# Editing a minibinder against FAD assembly factor SdhE

Target sequence: MEEVSETRSQTELNRLRWRSRRGMAELDVLFVPFFEEAFDALNAEMKEVYARMLDEEDPELWSWFSEQSAPNDPQYRSLVSLMLSRVRPNDS

Starting binder: PISRAEYRRLLREYWRLMRAIRRRMLEEARQEYDDETYEKIYREISEMFLFRFIRFNRELRRLQ

Co-folded model of the target and the binder:
């Protein structure tokens, strides 16, 4: 199949979309709507950070998003905070 | 105060309970509503349980 000469090809976007669905509902409500609604507005650096975060394992991601631990990488910390802010009912 | 081991156990048990309850609620909603309404319910319920888990974790940490 052909590829588009752009920063993010359609094939890559489809891969990110697939990987955003984790199969664990608590993570899915964070990743799926974030990818569909917010990812495109991220700058290039944070888009890469998001893509790398999808390579992390579900138990690690769950630990970060449930506030059981914090990632050491400041960019992961920023992204986790941003993604959580989109689901909080009344605190933003 | 609670031990670190007891903290992890309580949090794990709470998470398992919340997942089972959410699964039953979503199964019932799937049978009751059309796809569009189900998607809204799925998101609302899942966000509610995520938020409740975070709050429960915060309360347990205050007991350590």
């Amino acid at each position: 199949m052909e590829e588009v000469s752009e920063t993010r090809s359609q094939t890559e976007l489809n891969r990110l979309r697939w990987r955003s669905r984790r199969g664990m509902a608590e993570l899915d409500v964070l990743f799926v709507p974030f990818f569909e609604e917010a990812f495109d507005a991220l700058n290039a650096e944070m888009k890469e950070v998001y893509a790398r975060m999808l390579d992390e394992e579900d138990p690690e991601l769950w630990s970060w998003f449930s506030e059981q631990s914090a990632p050491n990488d400041p960019q992961y910390r920023s992204l986790v905070s941003l993604m959580l802010s989109r689901v909080r009912p009344n605190d933003s | 105060p609670i031990s670190r081991a007891e903290y992890r156990r309580l949090l794990r048990e709470y998470w398992r309970l919340m997942r089972a309850i959410r699964r039953r609620m979503l199964e019932e909603a799937r049978q009751e509503y059309d796809d569009e309404t189900y998607e809204k319910i799925y998101r609302e319920i899942s966000e509610m349980f995520l938020f409740r888990f975070i709050r429960f974790n915060r309360e347990l940490r205050r007991l350590q």

All structures and shifts in binding described here come from computation, not experiment.

## Arg22Ala + Arg61Glu

In the starting binder, Arg22 on helix 1 forms a salt bridge with target Glu26, while Arg61 on helix 2 grazes target Glu67. The pair of edits is predicted to be deleterious, so the starting binder remains the parent sequence. The mutant has no reliable bound structure. Losing the bridge or placing an acid beside Glu67 could each be responsible.

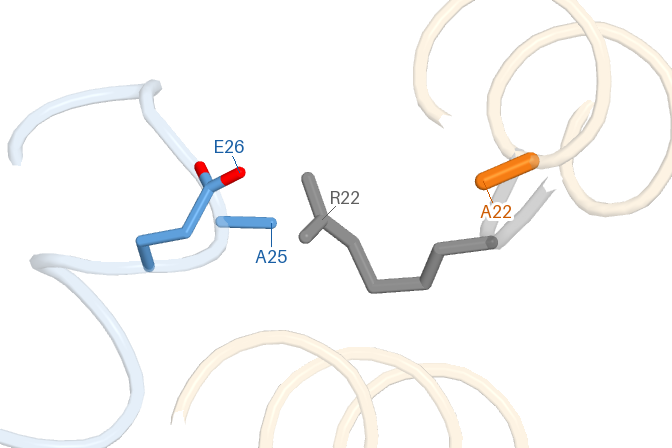
Arg22Ala is shown with the old side chain in gray, the new one in orange, and target Ala25 and Glu26 in blue. These views use one predicted model apiece and draw its polar contacts as dashes; the text goes by what most predictions agree on, which may be fewer bonds.

## Phe51Trp

Binder Phe51, on helix 2, rests against target Pro89. Tryptophan here is predicted to be beneficial, and this mutant becomes the parent sequence. The larger ring keeps Pro89, reaches target Leu84, Val87 and Arg88, and hydrogen bonds to the Val87 backbone. The gain probably reflects both broader packing and the indole NH, a donor that phenylalanine lacks.

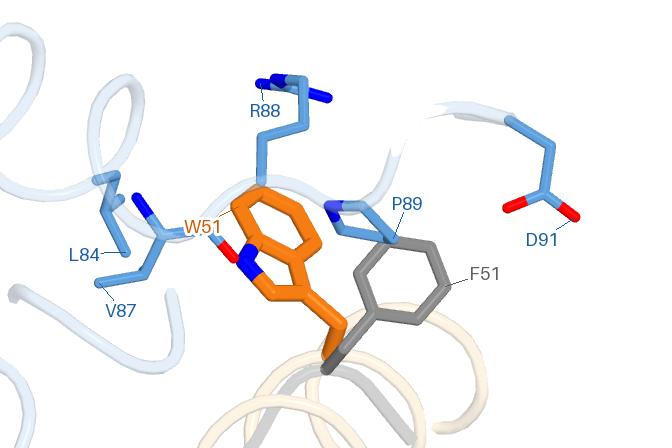
Phe51Trp with target Leu84, Val87, Arg88 and Pro89.

## Arg58Asn

Binder Arg58, on helix 2, makes a salt bridge with target Glu67 but also sits near the positive target Arg88. The edit is predicted to be deleterious and is dropped. Asparagine's contacts are uncertain, but the result suggests that the bridge is worth more than the nearby repulsion costs.

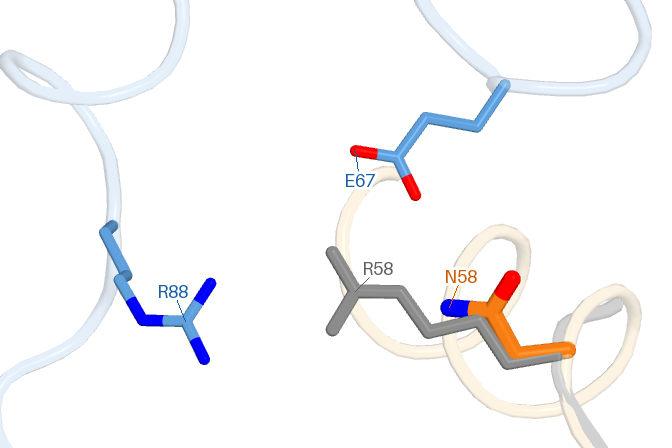
Arg58Asn with target Glu67 and Arg88.

## Arg43Ala

Earlier in helix 2, binder Arg43 lies against target Pro33 and pairs with Glu37, close to the like charge of target Arg86. Trimming it to alanine is predicted to be deleterious, so arginine stays. No dependable complex emerges, perhaps because a methyl group replaces neither the charge nor the long packing surface.

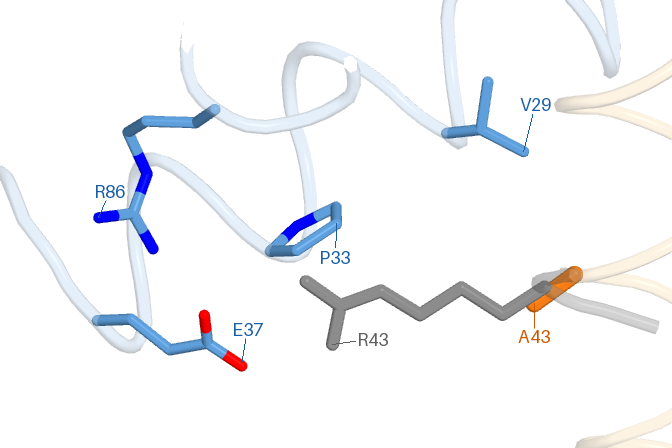
Arg43Ala with target Pro33, Glu37 and Arg86.

## Arg61Asn

In the parent sequence, binder Arg61 donates a hydrogen bond to the backbone of target Glu67. This mutant is predicted to be neutral and is not kept. Asn61 makes no lasting contact with the target, so that hydrogen bond appears dispensable.

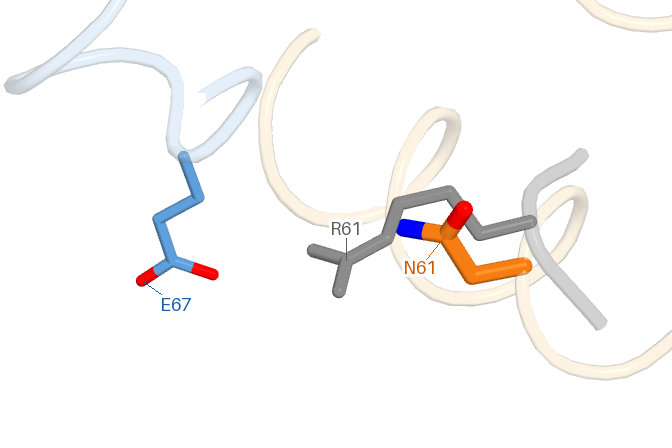
Arg61Asn with target Glu67.

## Leu11His

Binder Leu11, on helix 1, leans on target Gln68. Histidine is predicted to be deleterious and is set aside. Its placement is unclear, though a rigid polar ring may fit against the glutamine less well than leucine does.

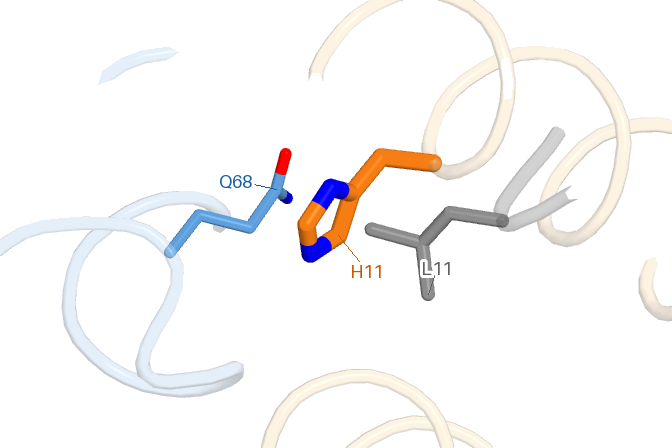
Leu11His with target Gln68.

## Arg19His + Asn57His

Binder Arg19, on helix 1, only brushes target Glu26, whereas Asn57, on helix 2, hydrogen bonds to the backbone of target Ser66 and Glu67. Together the edits are predicted to be strongly deleterious, and both are discarded. The binding mode is unresolved. Backbone hydrogen bonds demand precise geometry, which makes Asn57His a plausible cause, but Arg19His may contribute.

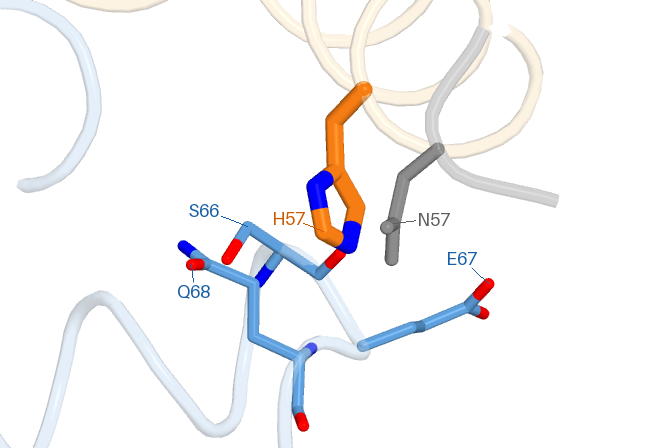
Asn57His with target Ser66, Glu67 and Gln68.

## Trp15Leu

Binder Trp15, on helix 1, contacts target Met24, Glu26 and Trp62. Leucine is predicted to be strongly beneficial and enters the parent sequence. Leu15 touches only Glu26. Nearby, binder Arg19 now packs against Glu26, while binder Arg22 loses its salt bridge to it. These contacts do not readily explain the gain. One possibility is that the bulky indole kept the helices from settling well against the target.

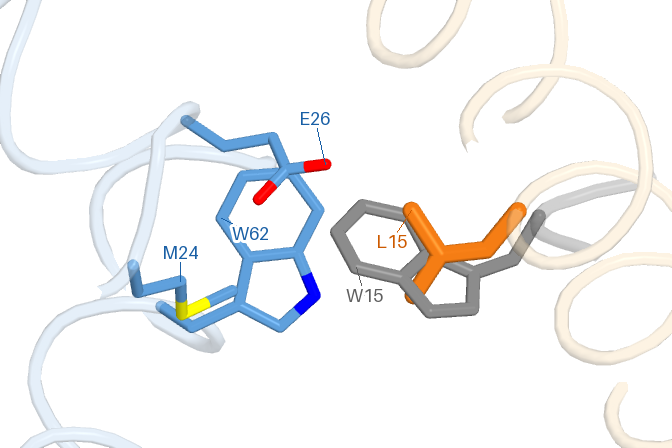
Trp15Leu with target Met24, Glu26 and Trp62.

## Trp51Tyr + Arg58Met

Binder Trp51 covers target Leu84, Val87, Arg88 and Pro89, and Arg58 pairs with target Glu67. The mutant is predicted to be strongly deleterious and goes no further. It cannot be placed with confidence. Methionine cannot form the salt bridge, and tyrosine probably misses the indole's backbone hydrogen bond, but their effects cannot be separated.

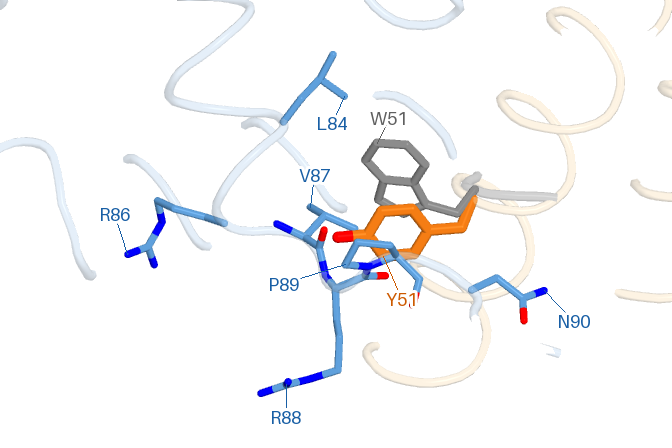
Trp51Tyr, overlaid on the parent's pose, with target Leu84, Val87, Arg88 and Pro89.

## Gln64Leu

Gln64, in the binder's C-terminal tail, has no persistent partner on the target. The change is predicted to be neutral, and glutamine stays. Leucine finds no partner either, as expected for a position outside the interface.

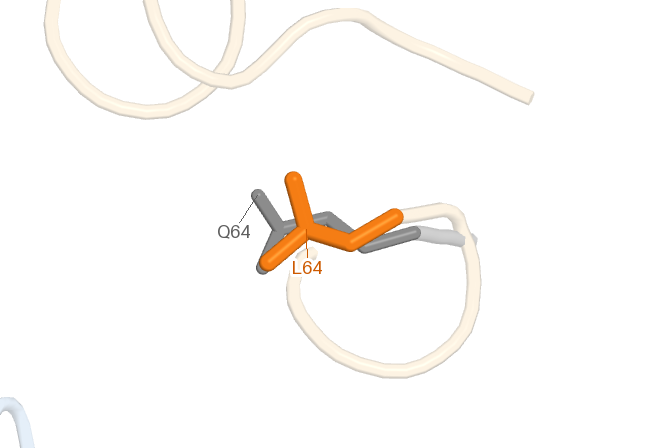
Gln64Leu, with no target residue near enough to draw.

## Phe53Asn + Arg58Glu

Binder Phe53, on helix 2, sits against target Trp62 and Ser66, while Arg58 bridges to target Glu67. This combination is predicted to be strongly deleterious and is rejected. No clear bound arrangement results. Lost aromatic packing and a negative charge facing Glu67 are both likely liabilities.

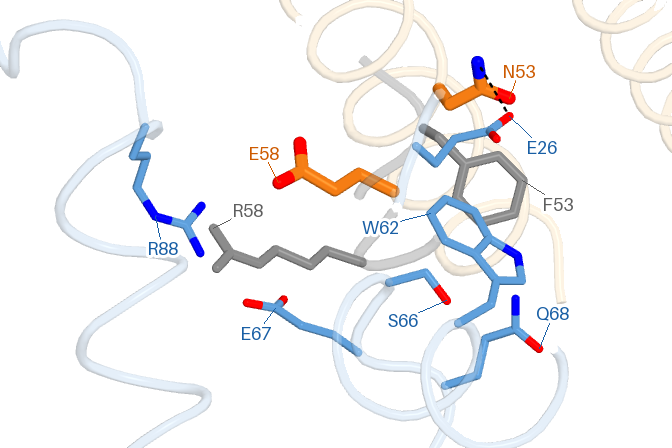
Phe53Asn + Arg58Glu with target Trp62, Ser66, Glu67 and Arg88.

## Tyr7Asp + Arg61Ser

Binder Tyr7, on helix 1, skims target Gln68. Arg61 now packs against that glutamine and hydrogen bonds to its backbone. Replacing both is predicted to be strongly deleterious, leaving the parent sequence unchanged. The new contacts are unknown, and the old ones hardly explain so large a loss, given the earlier tolerance for Arg61Asn. Aspartate may destabilize helix 1, or Arg61 may matter more in this background.

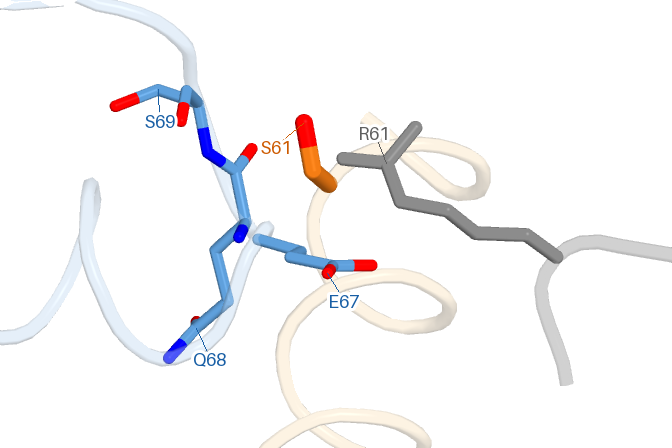
Arg61Ser, overlaid on the parent's pose, with target Glu67, Gln68 and Ser69.

## Leu15Trp + Phe53His

Binder Leu15 touches target Glu26, and Phe53 meets target Trp62 and Ser66. The two edits are predicted to be strongly deleterious, and neither is retained. The modelled complex is unreliable. Restoring tryptophan reverses a large predicted gain and might account for the loss alone, so this says little about histidine at position 53.

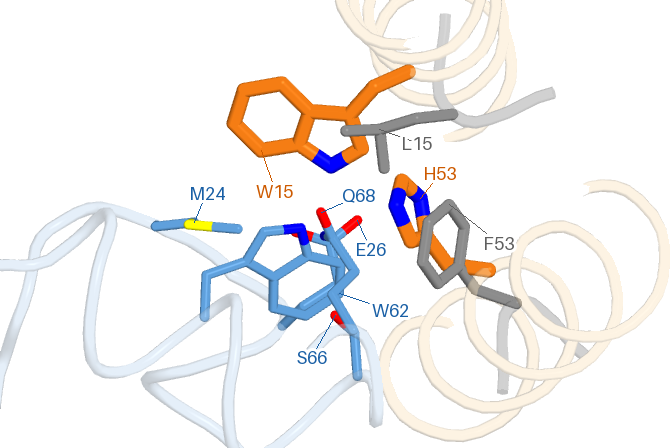
Leu15Trp + Phe53His with target Met24, Glu26, Trp62 and Ser66.

## Trp51Gln + Arg52Glu

Binder Trp51 packs around target Val87 and bonds to its backbone, while its neighbour Arg52 has no stable target contact. This mutant is predicted to be strongly deleterious and is abandoned. It yields no convincing complex. Glutamine can donate a hydrogen bond but lacks the broad ring, suggesting that packing matters, although the charge reversal at position 52 could also hurt.

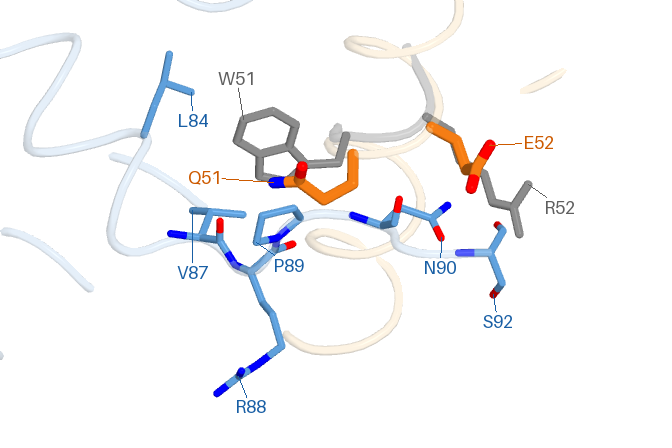
Trp51Gln + Arg52Glu, overlaid on the parent's pose, with target Leu84, Val87, Arg88 and Pro89.

## Leu15Phe + Arg43Asp

Binder Leu15 lies against target Glu26, and Arg43 engages target Pro33 and Glu37. The pair is predicted to be strongly deleterious, so the parent sequence stands. Without a trustworthy structure, the simplest inference is that aspartate repels Glu37, in keeping with the cost of Arg43Ala. An aromatic ring at position 15 may add crowding.

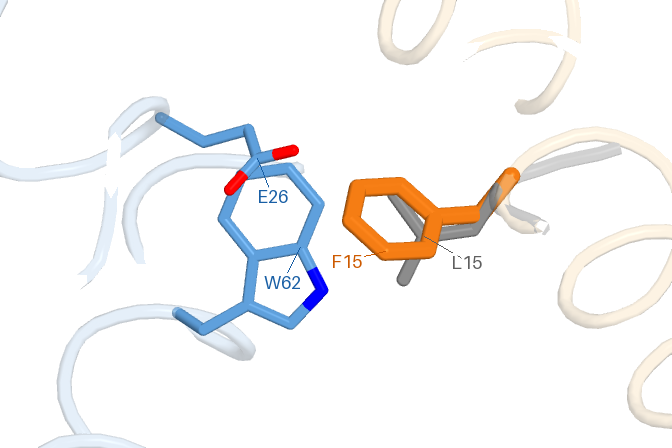
Leu15Phe, overlaid on the parent's pose, with target Glu26 and Trp62.

## Tyr42Ile + Asn57Gln

Binder Tyr42, on helix 2, makes glancing contact with target Ala25, while Asn57 bonds to the backbone of target Ser66 and Glu67. These edits are predicted to be strongly deleterious and are left behind. How the mutant would sit is uncertain. Glutamine's extra methylene may push the amide out of position, though a cost from isoleucine cannot be excluded.

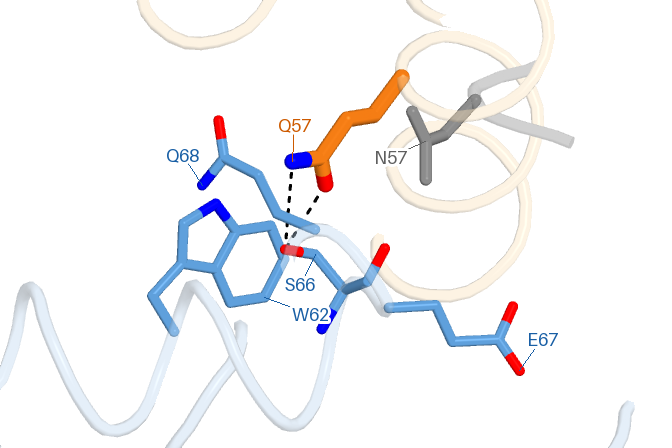
Asn57Gln with target Trp62, Ser66, Glu67 and Gln68.

## Ser46Gln + Glu47Ile

On helix 2, binder Ser46 touches target Val29, and Glu47 lies against target Val29 and Val87. The combination is predicted to be beneficial and becomes the parent sequence. Gln46 and Ile47 keep the same partners. Elsewhere, binder Arg22 regains its salt bridge with target Glu26, and binder Arg19 stops packing against that residue. Isoleucine probably suits the valines better than a carboxylate does, and glutamine offers more surface than serine, but neither edit is tested alone.

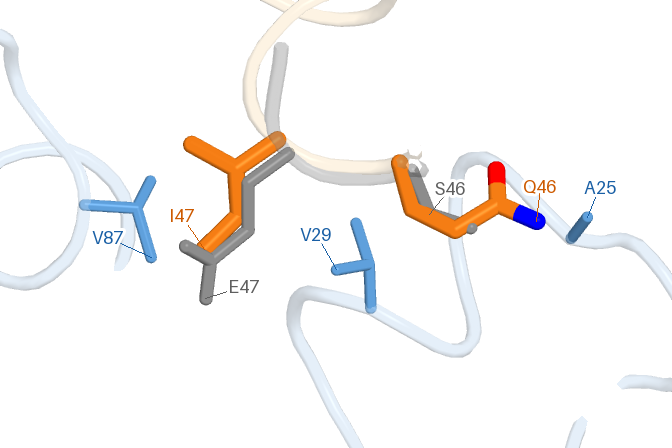
Ser46Gln + Glu47Ile with target Ala25, Val29 and Val87.

## Trp15Leu + Ser46Gln + Glu47Ile + Phe51Trp

The best design carries these four edits. It has a confidently modelled interface and is predicted to bind far better than the starting binder.

Final sequence: PISRAEYRRLLREYLRLMRAIRRRMLEEARQEYDDETYEKIYREIQIMFLWRFIRFNRELRRLQ

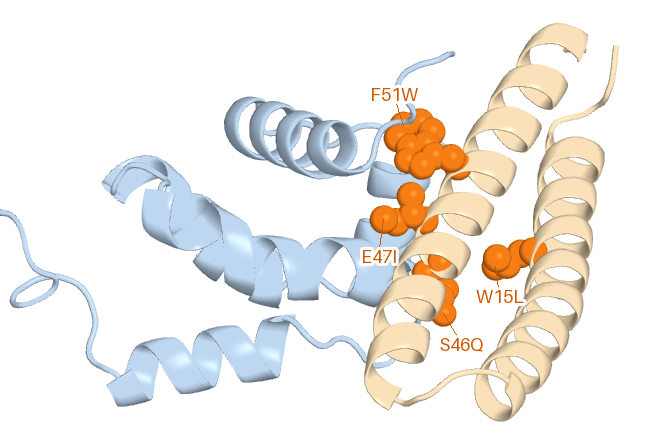
The whole final complex, with the target in pale blue, the binder in pale orange and the changed side chains as orange spheres.

## What SdhE wants from a binder

The predictions favor a largely nonpolar face on binder helix 2. Trp51 has the clearest support, covering target Leu84, Val87, Arg88 and Pro89 while bonding to the Val87 backbone. Binder Gln46 and Ile47 are favored as a pair against target Val29. Binder Leu50 and Phe53 meet target Trp62, and binder Ile54 meets target Ser66 and Glu67, though their individual contributions are untested.

Around this face, the predictions favor arginine at binder positions 43 and 58, opposite target Glu37 and Glu67, even with positive target residues nearby. Binder Arg19 and Arg22 form salt bridges with target Glu26, and the short amide of binder Asn57 fits the target backbone at Ser66 and Glu67, but these three are probed only in double mutants. On helix 1, leucine is preferred at positions 11 and 15.

The changes to avoid, by these predictions, are tryptophan at binder position 15, histidine at 11, and removing or reversing the charge at 43 or 58. Every mutant that replaces Trp51, Phe53 or Asn57 also fares poorly, although always alongside a second edit.